# Designing a minibinder for restriction endonuclease subunit M

How can a small helical protein cover a surface where oily side chains lie among charged ones? Burying hydrocarbon is generally favorable, but stripping water from a polar group has a cost. That is the problem at this site on restriction endonuclease subunit M from Gammaproteobacteria. All structures and binding outcomes here are computed predictions, not measurements.

Target sequence: MTDTAQKQTNTKQVKSKKRVADFGEVFTAEREVNAMLGLLPDTIWHNITATFLEPACGNGNFLAEILSRKLNAVLELLSAKKIKKKHQAFNYGFYAIGAVSSIYGIEILADNCIECRERLLKLFIEHYQTHFKDADQNIIKVVNYLLNQNIVNGDALFNAPIVFSEWAFVGEMVYRTDYIYQNMVDDKHYRTEHHLHKKYKSVHYLELNESTQWKI

Starting binder, 69 residues: MEELTEEEKKEIGAAVAMLYLIIFDSDDEELRKKAIEALEKALKVFKGKEEYDRHKKFIRRVIKRLKSD

Predicted complex (target, then binder):
């Protein structure tokens, strides 16, 4: 009950932590992930920054497929805009940061949360290096920072507050606004509650890293 | 205890894939309608399964939010 084998239902403390993990495991197989994503309108993938949040993301199987689709959409965007080869690596980095900034996860098990962040970072680095020989380490640092901010160790089903940051890009400047997840679920006007979110002074997108000093 | 069937996994996956809308307020009305439909299917999948009572409560709150525009 306590184990991967299942117990009878005569005791109801059964598997509260395990049930959360088991729920997450429902989405582990790649075939099942692709079938589930196929239920979304195909037009969602044209919006590279469409927001996705998985409230029990496990080790990131669902989010990894979402990120892969967004990164491939970035390549399609560069081709459609006829970006010259000498500018493609820079533009890929810029749009890929936008893609990563729109992916969020909540995972109750700390080890799974770390694994999810590392898996998504590895997927990004491999995609980047497959298409561009000289991957810019500053872009990789930004992506790592965003994954650490957006993939949160927490419990989406409990009342403990979880803070998410919305990342808005205006040119090369990034605006960060913090929201309380539970208010976003419960209140369609969550953006108008002044004391429930913070706004920060913008920074340049390449300054998104662990050294960033966020000022109000 | 029975594992979830493939059909049950598909309905839960559809509900999860649609949840992103309620967190960040999509302007796409067609997508909102599809999200509501997927979440209602997920409630049907969880019917009679007490281990998912908290999930059902959460899903009902999300459906109420999506319908309250």
């Amino acid at each position: 009950m306590t184990d991967t084998a299942q117990k009878q239902t005569n005791t109801k403390q059964v598997k509260s932590k395990k049930r959360v993990a088991d729920f997450g495991e429902v989405f582990t197989a790649e075939r099942e992930v692709n079938a589930m994503l196929g239920l979304l309108p195909d037009t969602i993938w044209h919006n590279i920054t469409a927001t996705f949040l998985e409230p029990a993301c496990g080790n990131g199987n669902f989010l990894a497929e979402i990120l892969s689709r967004k990164l491939n959409a970035v390549l399609e965007l560069l081709s459609a805009k006829k970006i010259k080869k000498k500018h493609q690596a820079f533009n890929y980095g810029f749009y890929a940061i936008g893609a990563v900034s729109s992916i969020y996860g909540i995972e109750i098990l700390a080890d799974n949360c770390i694994e999810c962040r590392e898996r998504l970072l590895k997927l990004f680095i491999e995609h980047y290096q497959t298409h561009f020989k000289d991957a810019d380490q500053n872009i990789i640092k930004v992506v790592n920072y965003l994954l650490n901010q957006n993939i949160v160790n927490g419990d989406a089903l409990f009342n403990a507050p979880i803070v998410f940051s919305e990342w808005a890009f205006v040119g090369e400047m990034v605006y960060r606004t913090d929201y309380i997840y539970q208010n976003m679920v419960d209140d369609k006007h969550y953006r108008t509650e002044h004391h429930l979110h913070k706004k920060y002074k913008s920074v340049h997108y390449l300054e998104l890293n662990e050294s960033t000093q966020w000022k109000i | 205890m029975e594992e979830l069937t493939e059909e049950e996994k598909k309905e839960i996956g559809a509900a999860v894939a649609m949840l992103y809308l309620i967190i960040f307020d999509s302007d796409d009305e067609e997508l909102r309608k599809k999200a509501i439909e997927a979440l209602e299917k997920a409630l049907k999948v969880f019917k009679g399964k007490e281990e998912y009572d908290r999930h059902k409560k959460f899903i009902r709150r999300v459906i109420k939010r999506l319908k309250s525009d």

Each trial mutates the parent, meaning the best binder so far, and is compared with it.

Trial 1. Problem: What does M1Y do at the binder's N-terminus? Solution: Predicted binding is essentially unchanged, so the parent stays. Met1 has no lasting contact, whereas tyrosine touches target Val26 and hydrogen-bonds to target Glu32. Binder Met18 and Tyr20 lose contacts, which may offset the gain.

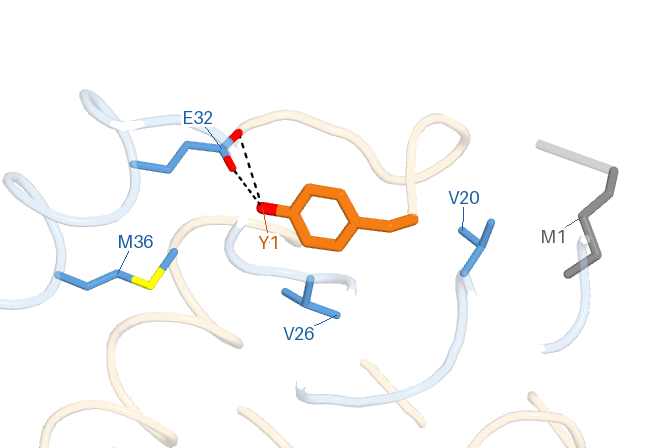
M1Y near target Val26 and Glu32, with the old binder overlaid on the new pose, the old side chain gray, the new orange and target residues blue. The close-ups each come from a single predicted structure, whose polar contacts are dashed; some don't hold up in repeat predictions, and the text doesn't count them.

Trial 2. Problem: How does A17L, in helix 1, fare? Solution: It is computed to be neutral and is set aside. Alanine meets target Leu40, while leucine also reaches target Met36, Leu37 and Phe62. The contacts do not explain why this wider coverage brings no benefit.

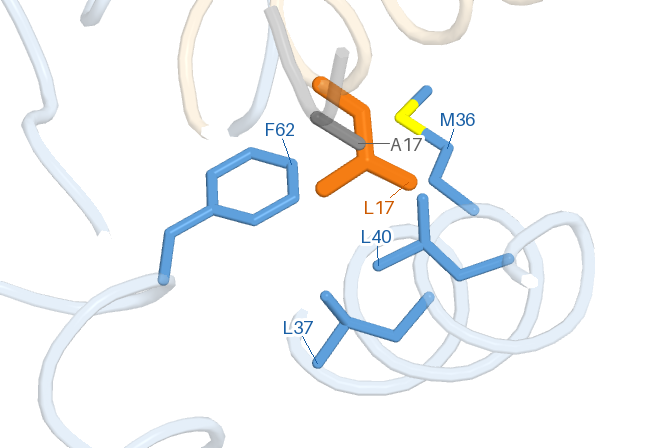
A17L with target Met36, Leu37, Leu40 and Phe62.

Trial 3. Problem: What follows from I23V, at the end of helix 1? Solution: Predicted binding stays level, and the parent remains. Isoleucine rests against target Tyr181 and Met184, but the shorter valine finds no consistent partner. Those contacts seem dispensable, although binder Ile59 may compensate by meeting target Phe23.

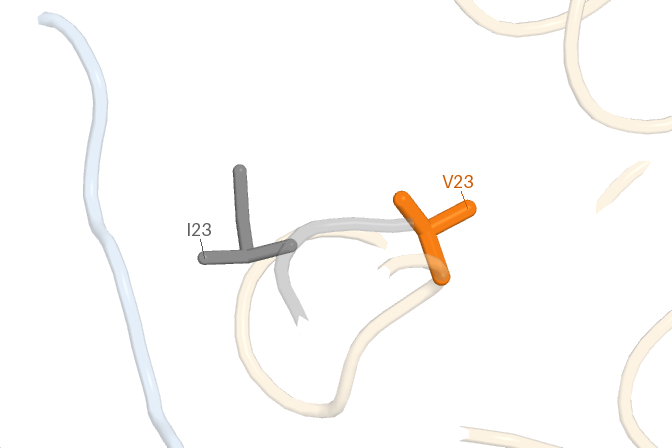
I23V, with the old binder overlaid on the new pose and no target residue near enough to draw.

Trial 4. Problem: What do G13A, V16H and Y20I do together in helix 1? Solution: The design is predicted to bind more tightly and becomes the parent. Ala13 settles against target Met36, which glycine only grazes. Val16 touches target Phe27 and Glu54, whereas histidine hydrogen-bonds to that glutamate and meets target Phe62. Ile20 keeps tyrosine's contact with target Phe52, adds Glu54 and Phe62, and forms a hydrogen bond between its backbone and that of target Leu53. Giving a covered carboxylate a partner plausibly helps, but this trial cannot divide the credit.

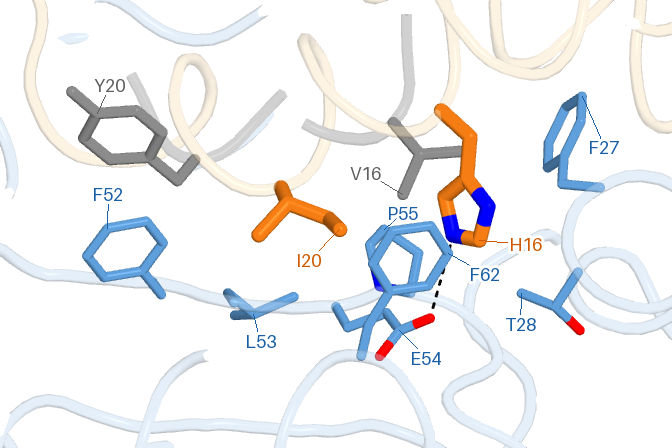
Y20I and V16H with target Phe27, Phe52, Leu53, Glu54 and Phe62.

Trial 5. Problem: How does A17L fare in this parent's helix 1? Solution: It is now computed to be favorable and is kept. Alanine touches only target Met36, while leucine spans target Met36 and Leu40, a suitably nonpolar pair. The contrast with trial 2 suggests that its value depends on neighboring binder residues.

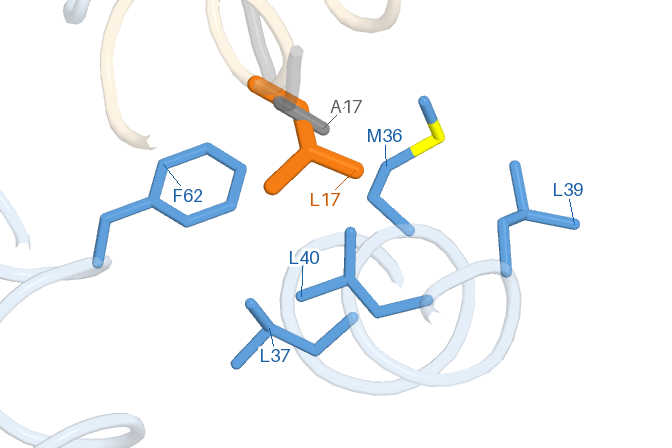
A17L among target Met36, Leu37, Leu39, Leu40 and Phe62.

Trial 6. Problem: What comes of L21V in helix 1, F24M in the following loop and H55E in helix 3? Solution: Together they are computed to be neutral, and the parent stands. Binder position 21 keeps target Leu40 but loses Phe52. Position 24 trades target Thr51, Leu53, Tyr104, Met184 and Tyr190 for Ile44 and Phe52. Position 55 keeps target Leu157 but loses Ala21 and Phe23. Binder Ile20 also loses its backbone hydrogen bond, so opposing effects may be cancelling.

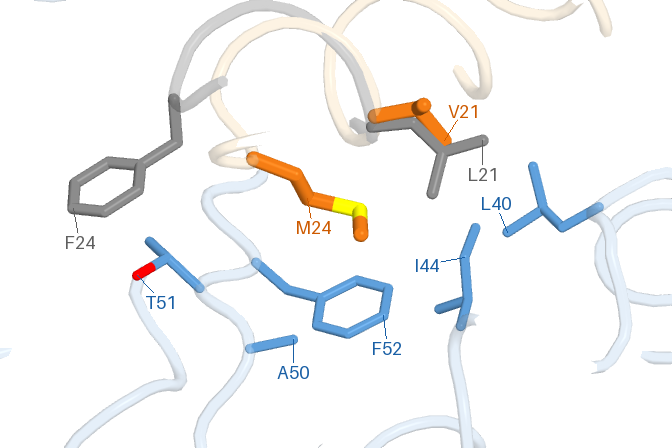
F24M and L21V near target Leu40, Ile44 and Phe52, with the old binder overlaid on the new pose.

Trial 7. Problem: What does L21V do alone in helix 1? Solution: This variant is predicted to bind more tightly and is carried forward. Valine retains leucine's contacts with target Leu40 and Phe52 and adds Ile44, while binder Leu17 gains target Leu37. The compact side chain may let the helix sit more snugly on this hydrophobic patch.

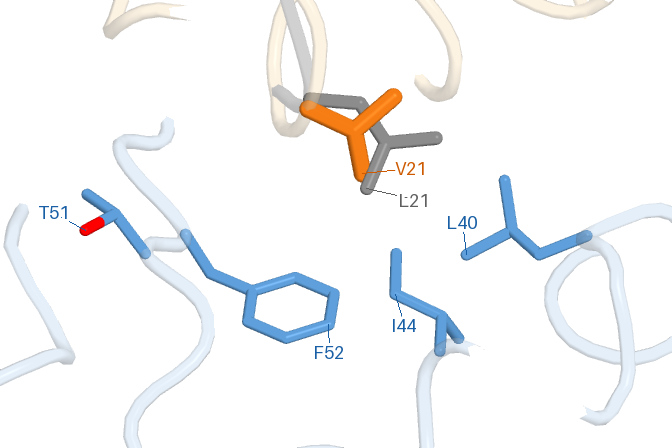
L21V with target Leu40, Ile44, Thr51 and Phe52.

Trial 8. Problem: How do A13G, L17A and I20H act together in helix 1? Solution: They are computed to be strongly unfavorable and are dropped. Gly13 only brushes target Phe27 and Met36, where alanine sits firmly. Ala17 exchanges target Leu37, Leu39 and Leu40 for Met36. His20 keeps target Phe52 and Glu54 but loses Phe62 and the backbone bond to Leu53. Reduced hydrophobic burial is a likely cause, though no single mutation can be blamed.

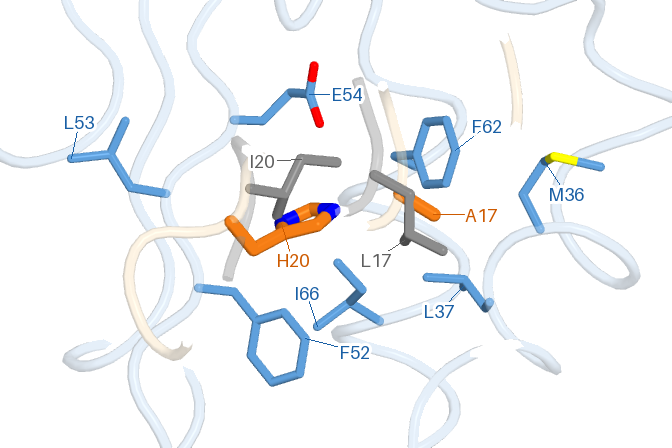
I20H and L17A with target Met36, Leu37, Phe52, Glu54 and Phe62.

Trial 9. Problem: What happens when I20Y restores a starting residue of helix 1? Solution: The design is predicted to bind far more weakly, so isoleucine stays. Contacts with target Phe52, Glu54 and Phe62 vanish, as does the backbone bond to target Leu53, and the pose shifts. Tyrosine's long, rigid ring probably cannot fit the space that isoleucine fills.

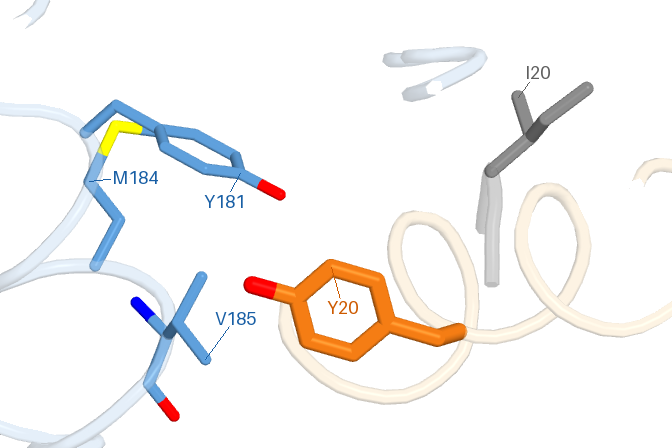
I20Y near target Tyr181, Met184 and Val185, with the old binder overlaid on the new pose.

Trial 10. Problem: What does H55E do alone in helix 3? Solution: Computed binding hardly changes, and the parent keeps histidine. Both side chains lie against target Phe23 and Leu157, suggesting that these contacts need no ring and tolerate a nearby negative charge.

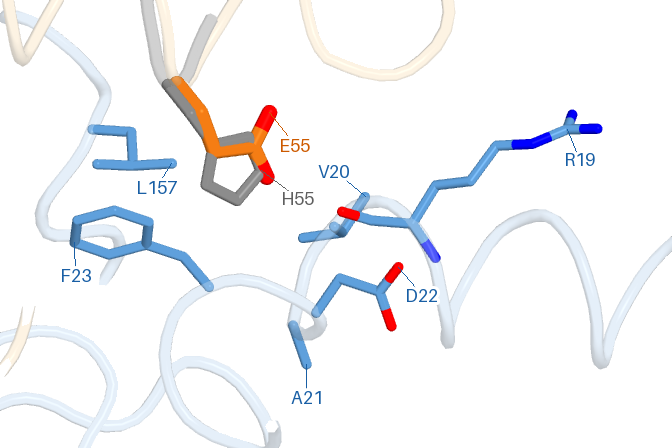
H55E with target Ala21, Asp22, Phe23 and Leu157.

Trial 11. Problem: How does R54K, also in helix 3, fare? Solution: It is predicted to bind about as tightly, and arginine stays. Lysine preserves the contact with target Leu157 but lacks arginine's salt bridge to target Asp155. That bridge appears to add little, as is common where water competes for the charges.

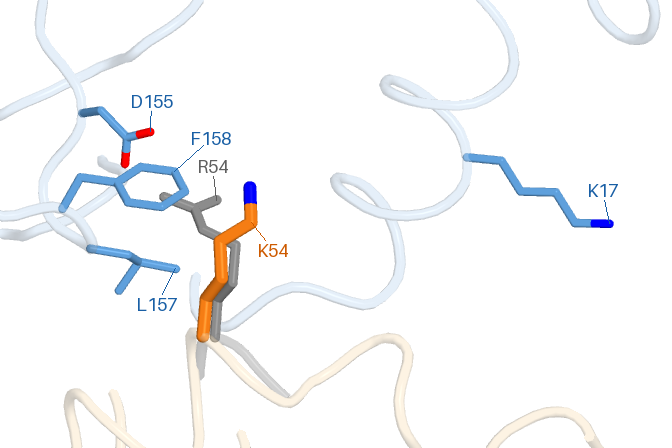
R54K with target Lys17, Asp155, Leu157 and Phe158.

Trial 12. Problem: What is the effect of H16G in helix 1? Solution: It is computed to be unfavorable, so the parent holds. Histidine touches target Phe23, Phe27 and Phe62 while hydrogen-bonding to target Glu54, whereas glycine merely skims that Phe27. The lost packing, the lost bond and glycine's poor helix propensity could all contribute.

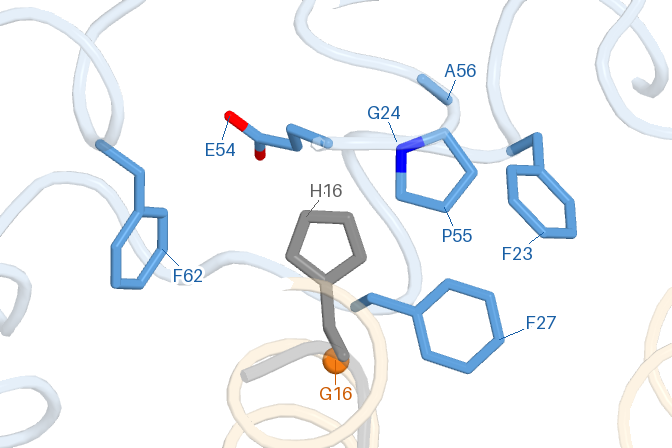
H16G with target Phe23, Phe27, Glu54 and Phe62.

Trial 13. Problem: What do I23L and F24M do where helix 1 meets its loop? Solution: The pair is computed to be favorable, giving a new parent. Binder position 23 moves from target Met184 and Val185 to Pro55. Met24 keeps phenylalanine's contacts with target Thr51, Leu53, Tyr104, Glu166 and Met184, while a backbone hydrogen bond switches from target Tyr190 to Arg191. The reshaped nonpolar side chains may fit better, but neither is tested alone.

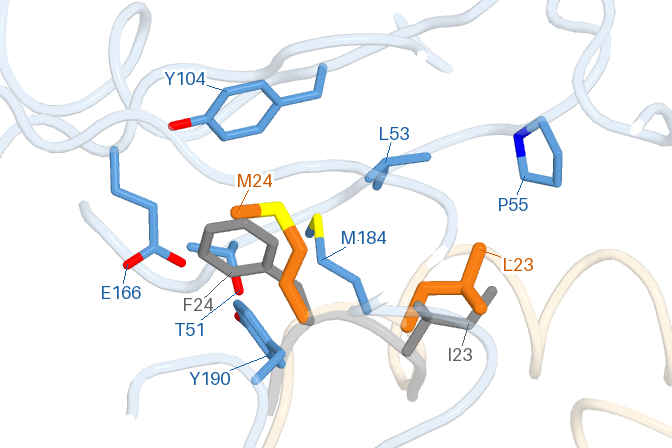
F24M and I23L with target Leu53, Pro55, Tyr104 and Met184.

Trial 14. Problem: What follows from F58Q in helix 3? Solution: The variant is predicted to bind much more weakly and is discarded. Phenylalanine covers target Leu157 and Val185, while glutamine keeps only the leucine and hydrogen-bonds to target Tyr181. Binder Val21, Leu23 and Met24 also lose target Phe52, Pro55 and Leu53, respectively. The new polar bond and gains elsewhere apparently cannot replace the ring's hydrophobic packing.

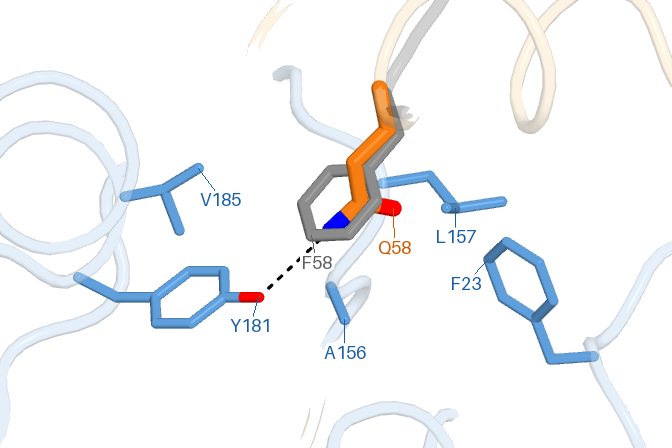
F58Q with target Phe23, Leu157, Tyr181 and Val185.

Trial 15. Problem: How does A13Y fare in helix 1? Solution: It is computed to be unfavorable, and alanine stays. Alanine contacts target Phe27 and Met36, but tyrosine keeps only the methionine. The ring may be too bulky here, and a new salt bridge from binder Asp27 to target Lys188 does not make up the difference.

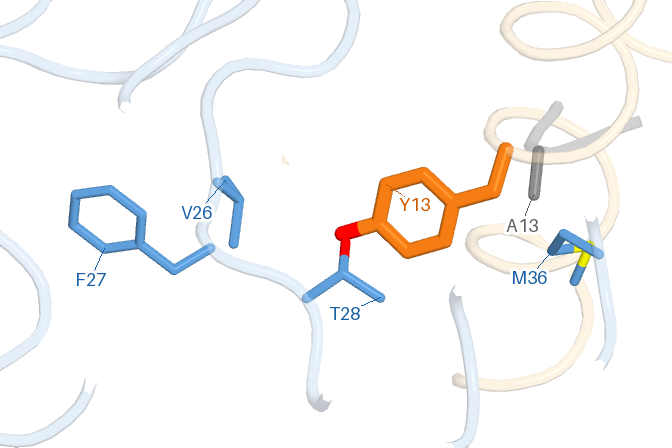
A13Y with target Val26, Phe27, Thr28 and Met36.

The best design comes from trial 13 and carries G13A, V16H, A17L, Y20I, L21V, I23L and F24M. Its interface is modelled with confidence, and it is predicted to bind far more tightly than the starting binder.

Final sequence: MEELTEEEKKEIAAAHLMLIVILMDSDDEELRKKAIEALEKALKVFKGKEEYDRHKKFIRRVIKRLKSD

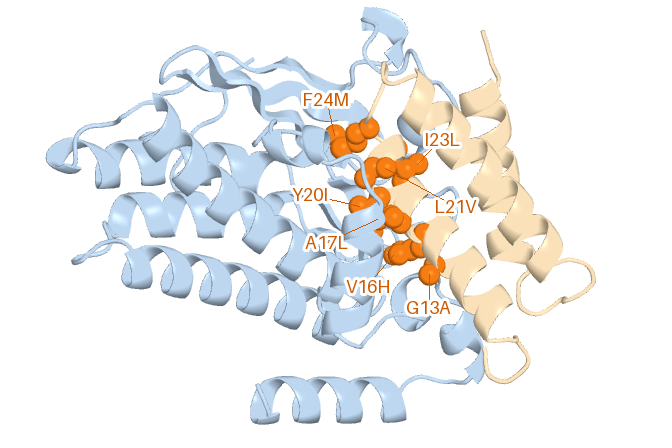
The final complex, with the target pale blue, the binder pale orange and side chains that differ from the start as orange spheres.

What does this target want? The predictions favor a closely fitted nonpolar face on binder helix 1: small Ala13 against target Phe27 and Met36, Leu17 and compact Val21 around target Leu40, and branched Ile20 against target Phe52 and Phe62, with its backbone bonded to target Leu53. Within that face, binder His16 supplies both a ring and a polar partner for target Glu54. Binder Leu23 and Met24 are favored as a pair, and helix 3 benefits from hydrophobic Phe58 over target Leu157 and Val185.

The predictions argue against tyrosine at binder positions 13 and 20, glycine at 16 and glutamine at 58, while positions 1, 54 and 55 tolerate the substitutions tried. Overall, they favor side chains of fitting size and polarity over the simple addition of contacts.